Side-chain swaps in an antibody Fv against a bacterial response regulatory domain

A glutamate in a loop of the target, a bacterial response regulatory domain-containing protein, was the most distinctive residue of the site: the starting antibody Fv gripped both its side chain and its backbone. Nearby lay a stretch of hydrophobic side chains with charged residues around it. All structures and binding effects were predicted by computation, and none was measured in an experiment.

Target sequence: MAKVLFIDDRLDEVIRQWQSSGCASNHELLPLEPFDSIERTCQMVNTFEPDVILIGYGLGKPDITGADVIRSLHEGGYSGYIIANSGSGTEQFNRAGVEIDGTANRSPRDLQKVVNNLTERRREK

Starting design: VH: EVQLLESGGGLVQPGGSLRLSCAASGLTVSDNAMTWVRQAPGKGLEWVSGINRKSGTTYYADSVKGRFTISRDNSKNTLYLQMNSLRAEDTAVYYCAKALSAYLFFNYWGQGTLVTVSS VL: DIQMTQSPSSLSASVGDRVTITCRSSQGILNKLAWYQQKPEKAPQSLIYAARVLHSGVPSRFSGSGSGTDFTLTISNLQPEDFATYYCQQSFGDSSTFGGGTKVEIK

Structure prediction before any mutation:
Amino acid sequence: MAKVLFIDDRLDEVIRQWQSSGCASNHELLPLEPFDSIERTCQMVNTFEPDVILIGYGLGKPDITGADVIRSLHEGGYSGYIIANSGSGTEQFNRAGVEIDGTANRSPRDLQKVVNNLTERRREK
Amino acid sequence: EVQLLESGGGLVQPGGSLRLSCAASGLTVSDNAMTWVRQAPGKGLEWVSGINRKSGTTYYADSVKGRFTISRDNSKNTLYLQMNSLRAEDTAVYYCAKALSAYLFFNYWGQGTLVTVSS
Amino acid sequence: DIQMTQSPSSLSASVGDRVTITCRSSQGILNKLAWYQQKPEKAPQSLIYAARVLHSGVPSRFSGSGSGTDFTLTISNLQPEDFATYYCQQSFGDSSTFGGGTKVEIK
Repeated sequence: MAKVLFIDDRLDEVIRQWQSSGCASNHELLPLEPFDSIERTCQMVNTFEPDVILIGYGLGKPDITGADVIRSLHEGGYSGYIIANSGSGTEQFNRAGVEIDGTANRSPRDLQKVVNNLTERRREK
Repeated sequence: EVQLLESGGGLVQPGGSLRLSCAASGLTVSDNAMTWVRQAPGKGLEWVSGINRKSGTTYYADSVKGRFTISRDNSKNTLYLQMNSLRAEDTAVYYCAKALSAYLFFNYWGQGTLVTVSS
Repeated sequence: DIQMTQSPSSLSASVGDRVTITCRSSQGILNKLAWYQQKPEKAPQSLIYAARVLHSGVPSRFSGSGSGTDFTLTISNLQPEDFATYYCQQSFGDSSTFGGGTKVEIK
């Protein structure tokens, strides 16, 4: 069972994506509206301690992208998996110079596939 | 199915100490954030303390800081609450719960154990 | 210190009714709200978390709505087992506070 944090400004869409993926039967979801500050978002990550973070590039905030959040998480020592949930896949994150481990493409099938793949990989640590 | 069973409650004088235990089955305490919530007789719910799953970072309500200590024994799959310097206002049923984080969304609850602090 | 104001404190309803309970926070808490049900002499049970996600096994007649400061729990087609006390809970800060509760009584 993986602990999954899903950061998106469109909560109803991500909840539907999650429920349609079949992941709910085996994994735990925390859907999270982006905070007004990256610091509070990182604080939630440090408290929830997710195995996987699903995050979009656009977060409905004019000054903050998913890449900004990822950068701060890496600086803060987050070492779990990060999955892009964007229609453009990984391109915007790569251009922003942050590392991600895959993409769910706002698709229930892609979400199920990527989460199952990660949970089948045993943690090296 | 998740089961959480609290024990260790009882009658204690003000200034005394008790240790509460929460034995878990159907979940692994070290893989989940765990929390204590209390309810004074005839009153509402009050979050008391929580512990994160990986880091083991602990959190406390202001009303119990410095007096209560949350801990866990992963080999016994058990959560603890050490309560020192007890006061009459600590009288409550104490529940353990599985949480999404130390203070966030309590999914599964135990049946509770009563602590009475009285002269 | 985020204060949670829950209303009404009690209400009377009949089986089959639609019941609405509200919870208001003293500041914006985004979707960091949960709802719990507690029957007399029993532990609370989780109903809804993140404002609108039903916990596993919760009947679909329960729904949650709201964001920011104003939140609502709705019970459609009230059943005999739904007569209980309901609590909201905020988790926006690094601590947690509950609302004062709403007792739903049969009548």

Binder residues are marked HC (heavy chain) or LC (light chain), and unmarked residues belong to the target. Numbering runs sequentially along each chain. Each mutant was made from, and compared with, the current lead, initially the starting design.

1. HC Arg53 to Lys changed a CDR-H2 residue that lay against Lys3, hydrogen bonded with Glu49 and formed a salt bridge with Asp51. The mutant was predicted to bind far more weakly, and no reliable complex emerged. Since lysine kept the charge, the position probably depended on the reach and hydrogen-bonding geometry of the guanidinium group.

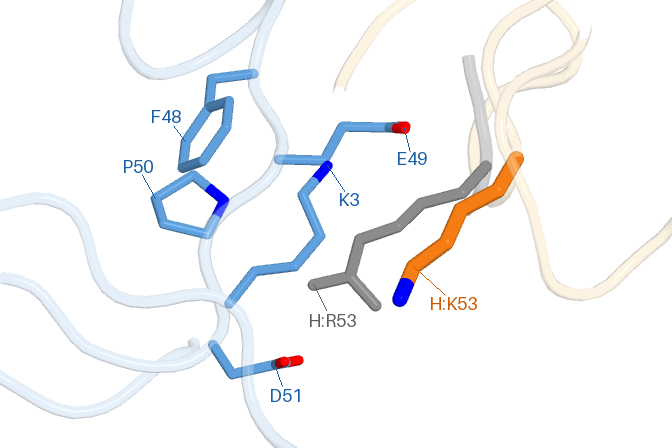
HC Arg53 to Lys beside Lys3, Glu49 and Asp51, with the old side chain gray, the new one orange and target residues blue. Only one of the repeated predictions is pictured each time, with dashes for its possible hydrogen bonds; a bond that most other predictions lack is treated as absent in the text.

2. LC Leu30 to Lys, LC Phe92 to Trp and LC Asp94 to Glu were combined. The leucine, in CDR-L1, had rested on Glu33 and Phe35, and the phenylalanine, in CDR-L3, on Phe35 and Arg40; the aspartate had no lasting contact. Predicted binding was essentially unchanged. The packing survived, and the glutamate stayed clear of the target. The lysine gained a salt bridge with Asp36 but approached Lys61, so attraction and repulsion may have cancelled.

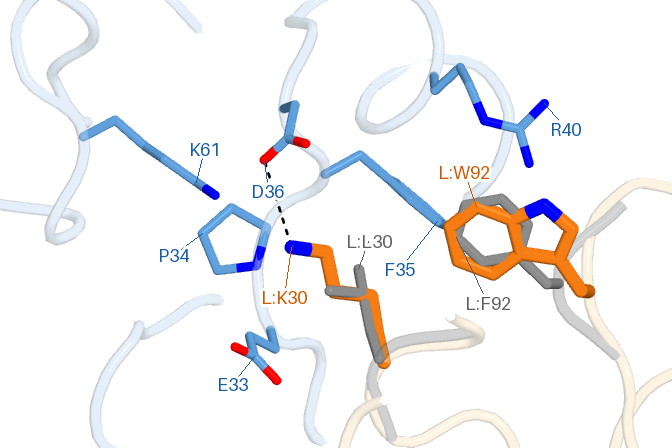
LC Leu30 to Lys and LC Phe92 to Trp near Glu33, Phe35, Asp36, Arg40 and Lys61.

3. This mutant carried HC Asn32 to Asp, HC Tyr59 to Thr and LC Asn31 to Tyr. HC Asn32, in CDR-H1, had hydrogen bonded to Lys3, and HC Tyr59 had only grazed Thr47. LC Asn31 had met Leu11 and hydrogen bonded to the Pro31 backbone. The swaps were predicted to impair binding severely, leaving the pose uncertain. A tyrosine may have been too large for the LC site, but no swap could be blamed individually.

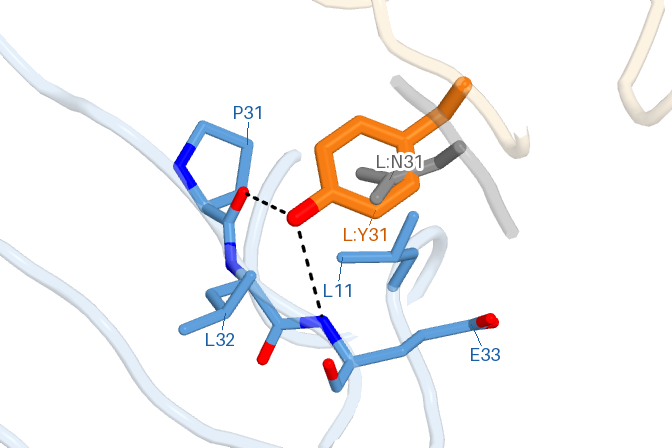
LC Asn31 to Tyr with Leu11, Pro31, Leu32 and Glu33.

4. LC Leu30 to Phe was paired with LC Ser91 to Arg. The leucine had covered Glu33 and Phe35, whereas the serine made no persistent contact. Predicted binding was sharply reduced, and the Fv could not be placed with confidence. Either the rigid ring or the long, charged arginine might have crowded the LC loops.

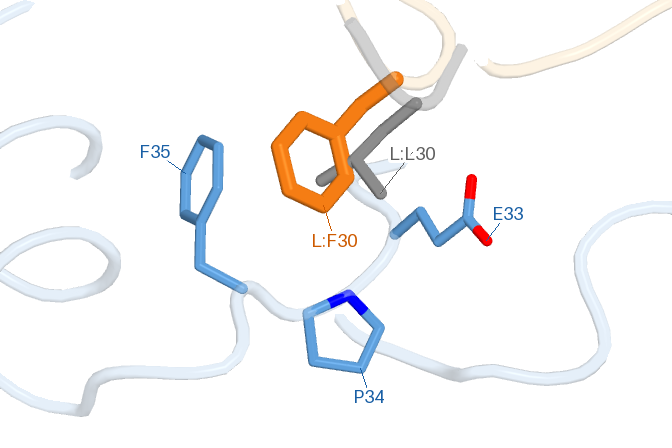
LC Leu30 to Phe beside Glu33, Pro34 and Phe35.

5. HC Asn32 to Leu replaced the amide that hydrogen bonded to Lys3. This swap alone was predicted to impair binding greatly, and it gave no dependable pose. A hydrophobic side chain may have suited the lysine's surroundings poorly or disturbed CDR-H1; the contacts did not settle the cause.

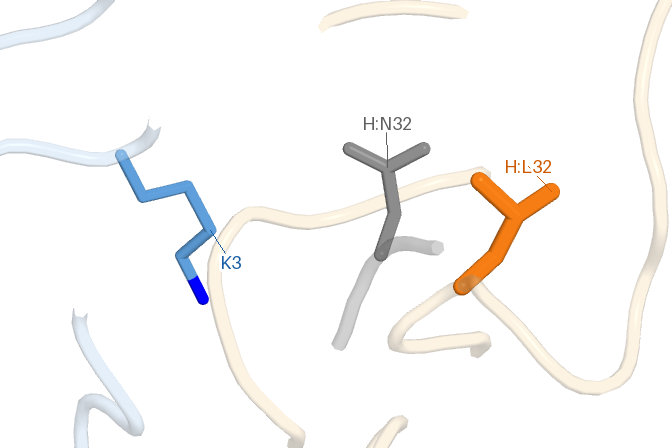
HC Asn32 to Leu next to Lys3.

6. HC Asn107 to Tyr altered a CDR-H3 hydrogen-bond partner of Glu28, and LC Leu30 to Val shortened the side chain on Glu33 and Phe35. The mutant was predicted to bind more weakly. The valine kept both neighbors, but the tyrosine merely brushed Glu28 and Leu29. HC contacts with Glu28, Met44 and Thr47 were lost elsewhere, suggesting that the heavy chain had shifted.

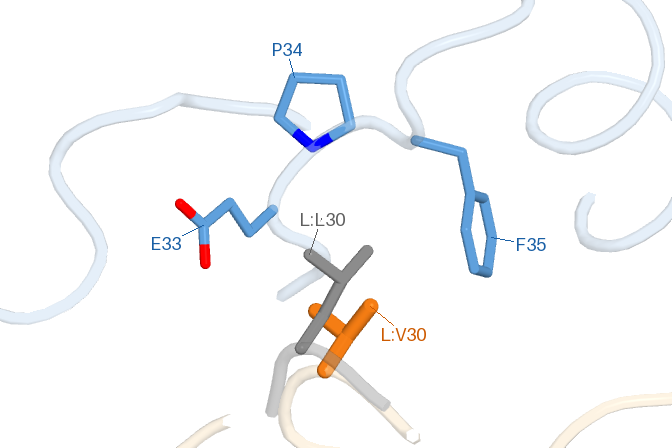
LC Leu30 to Val alongside Glu33, Pro34 and Phe35.

7. HC Arg53 to Gln came with LC Asn31 to Trp. The arginine had engaged Lys3, Glu49 and Asp51, and the asparagine Leu11 and the Pro31 backbone. Predicted binding fell steeply, with no trustworthy arrangement of the complex. Glutamine could not form the salt bridge, and since even lysine had been disfavored there, this swap may have sufficed. The tryptophan's effect remained unresolved.

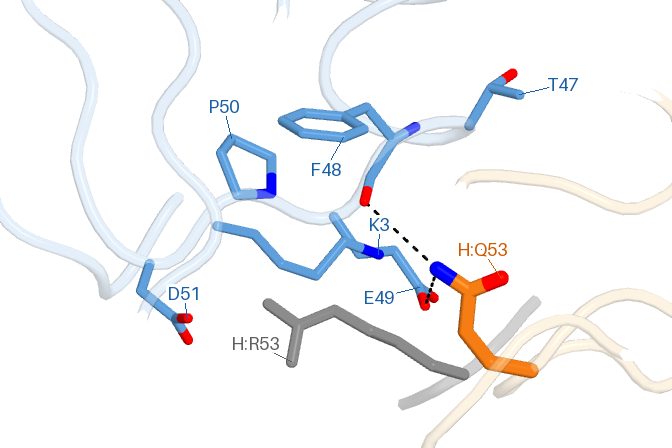
HC Arg53 to Gln near Lys3, Glu49 and Asp51.

8. HC Leu100 to Asp was combined with LC Leu30 to Phe. The CDR-H3 leucine had lain against Glu28, Leu30 and Phe48, and the LC leucine against Glu33 and Phe35. The pair was predicted to bind much more weakly and yielded no settled pose. A carboxylate between hydrophobic residues and a glutamate would plausibly be costly. However, the phenylalanine had also featured in mutant 4 and was never tested alone.

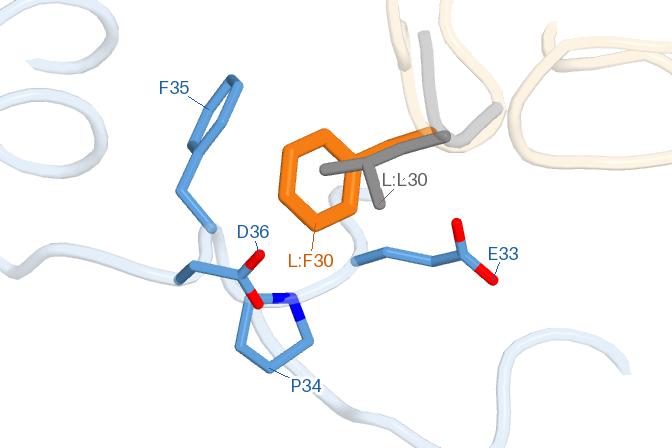
LC Leu30 to Phe, laid onto the earlier design's pose, with Glu33, Phe35 and Asp36.

9. HC Ser101 to Ala removed the hydroxyl from a CDR-H3 residue that touched Thr47. The swap was predicted to improve binding, and the mutant became the current lead. Alanine contacted Phe48 as well as Thr47, so a methyl group probably suited this helix end better than a hydroxyl with no hydrogen bond to the target.

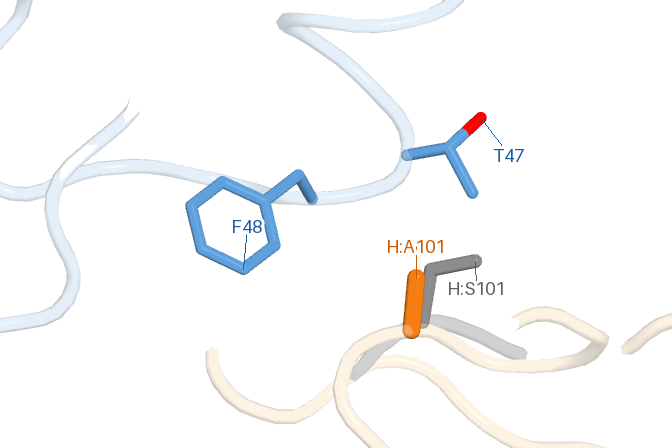
HC Ser101 to Ala beside Thr47 and Phe48.

10. HC Leu104 to Ala and LC Lys32 to Leu were made together. The CDR-H3 leucine had touched Leu30 and Met44, and the CDR-L1 lysine Leu32, Phe35 and Met44. Predicted binding was improved, and both swaps were carried forward in the current lead. The alanine had no stable contact, while the new leucine sat on Leu32 and Met44, and LC Val53 reached Pro31. Removing a charge from hydrophobic surroundings was a likely benefit, although the smaller HC residue may also have made room.

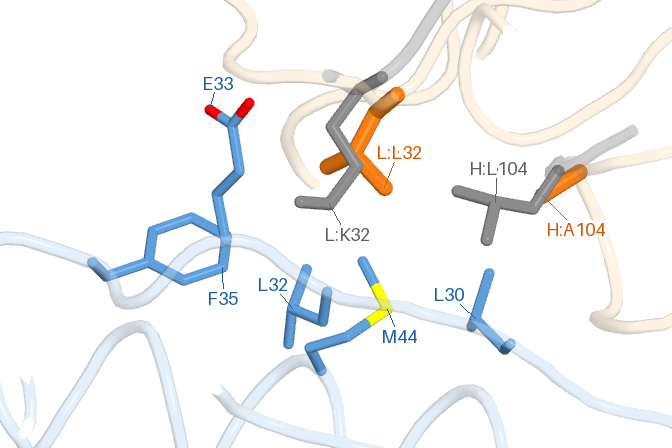
LC Lys32 to Leu and HC Leu104 to Ala with Leu30, Leu32, Phe35 and Met44.

11. LC His55 to Gln changed a CDR-L2 residue with no sustained target contact. The mutant was predicted to bind about as tightly as the current lead, which was retained. Glutamine likewise stayed away from the target, which probably explained the indifference.

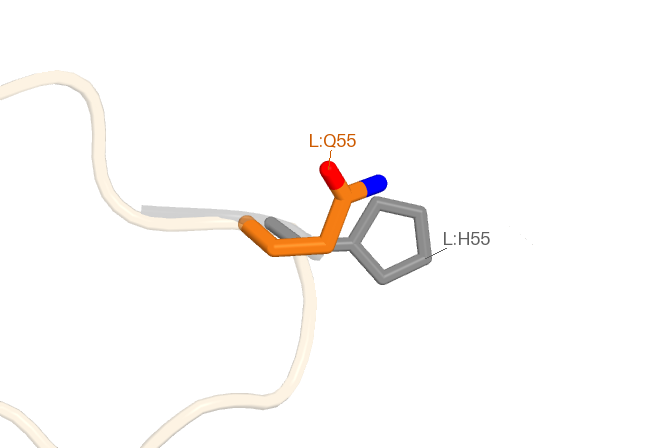
LC His55 to Gln, with no target residue near enough to be drawn.

12. HC Tyr103 to Phe altered a CDR-H3 residue that both touched and hydrogen bonded to Thr47, while LC Leu32 to Phe enlarged the side chain on Leu32 and Met44. Predicted binding stayed about level, and neither swap was kept. The HC ring still touched Thr47 without the hydrogen bond. The LC ring added Phe35 and Phe48, and CDR-H3 gained contacts with Leu32 and Phe48. Extra packing may have offset the lost bond.

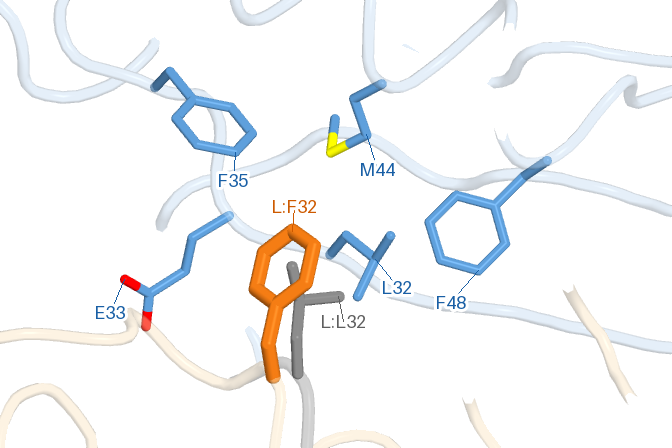
LC Leu32 to Phe among Leu32, Phe35, Met44 and Phe48.

13. HC Asn52 to His, HC Asn107 to His and LC Phe92 to Asp replaced residues that had contacted, respectively, Glu49, Glu28, and Phe35 with Arg40. They were predicted to leave binding much as it was, so the current lead stood. HC His52 touched Thr47 and Glu49, HC His107 lost the Glu28 hydrogen bond, and the aspartate traded packing for a salt bridge with Arg40. CDR-H3 also gained contact with Phe48, and these gains and losses possibly balanced.

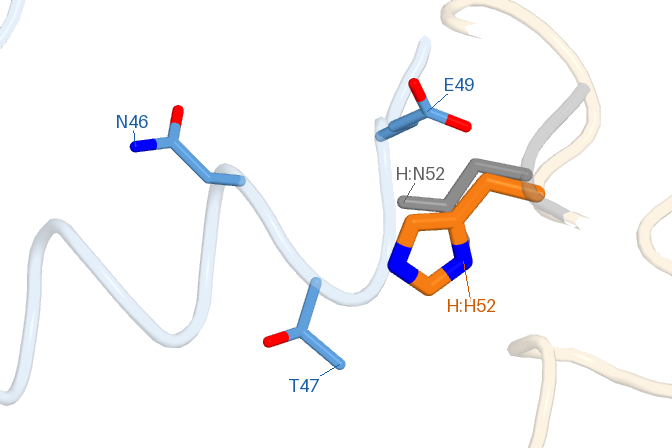
HC Asn52 to His near Asn46, Thr47 and Glu49.

14. HC Phe105 to Tyr was joined by LC His55 to Gln and LC Gly93 to Ser. The CDR-H3 phenylalanine had rested on Leu30, the histidine had no regular partner, and the glycine had skimmed Arg40. This mutant was predicted to bind more tightly and became the current lead. The tyrosine spanned Leu30 and Phe48, HC Ala104 reached Phe48, and LC Leu32 reached Phe35, while neither new LC residue held a contact. Fuller hydrophobic packing was a plausible cause, though only the glutamine had been tested alone, with no predicted effect. HC Asn32 lost its bond to Lys3, so that bond alone seemed unlikely to explain mutant 5.

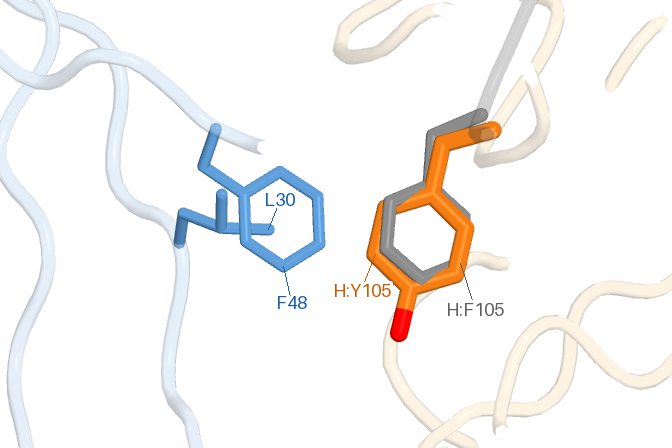
HC Phe105 to Tyr with Leu30 and Phe48.

15. HC Asn52 to Arg, LC Val53 to Phe and LC Phe92 to Trp were combined. The asparagine had touched Glu49 and hydrogen bonded to the Thr47 backbone, the CDR-L2 valine had met Ile15 and Pro31, and the phenylalanine Phe35 and Arg40. Predicted binding was greatly reduced. The arginine bonded to the Asn46 backbone instead, LC Phe53 added Leu11, and the tryptophan left Phe35. HC Ala104 and HC Tyr105 both lost Phe48, suggesting that the added bulk had pushed CDR-H3 away. As the tryptophan had been tolerated in mutant 2, the other swaps were likelier causes.

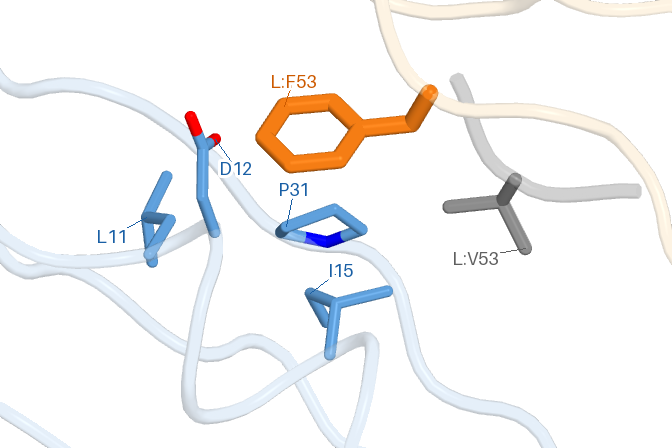
LC Val53 to Phe with Leu11, Asp12, Ile15 and Pro31.

Mutant 14 was the best overall, with a confidently modelled interface, and was predicted to bind far more tightly than the starting design. It carried HC Ser101 to Ala, HC Leu104 to Ala, HC Phe105 to Tyr, LC Lys32 to Leu, LC His55 to Gln and LC Gly93 to Ser.

Final design: VH: EVQLLESGGGLVQPGGSLRLSCAASGLTVSDNAMTWVRQAPGKGLEWVSGINRKSGTTYYADSVKGRFTISRDNSKNTLYLQMNSLRAEDTAVYYCAKALAAYAYFNYWGQGTLVTVSS VL: DIQMTQSPSSLSASVGDRVTITCRSSQGILNLLAWYQQKPEKAPQSLIYAARVLQSGVPSRFSGSGSGTDFTLTISNLQPEDFATYYCQQSFSDSSTFGGGTKVEIK

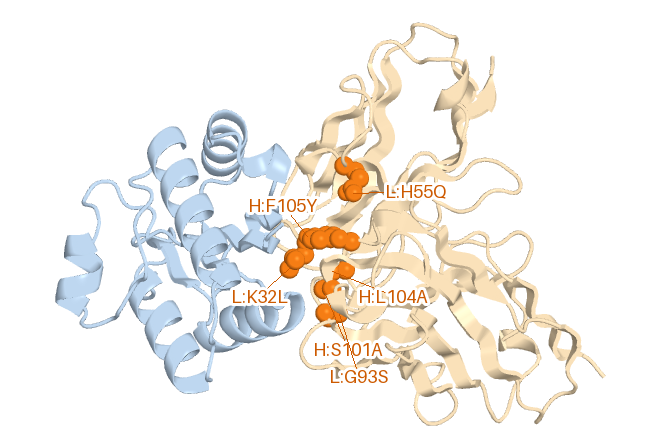
The whole final complex, with the target pale blue, the binder pale orange and side chains differing from the start as orange spheres.

The predictions favored a polar anchor beside a closely fitted hydrophobic patch. The anchor was CDR-H2, hydrogen bonded to Glu49, with arginine at HC 53 pairing with Asp51. The patch of Leu30, Leu32, Phe35, Met44 and Phe48 was best served by alanine at HC 101 and, in combination, alanine at HC 104, tyrosine at HC 105 and leucine at LC 32. Lysine at HC 53 and leucine at HC 32 were individually disfavored, so both positions were best left as they started. Evidence from combined swaps also argued for keeping leucine at HC 100 and asparagine at LC 31, and against extra bulk at LC 30, LC 53, LC 91 and HC 107 or an arginine at HC 52.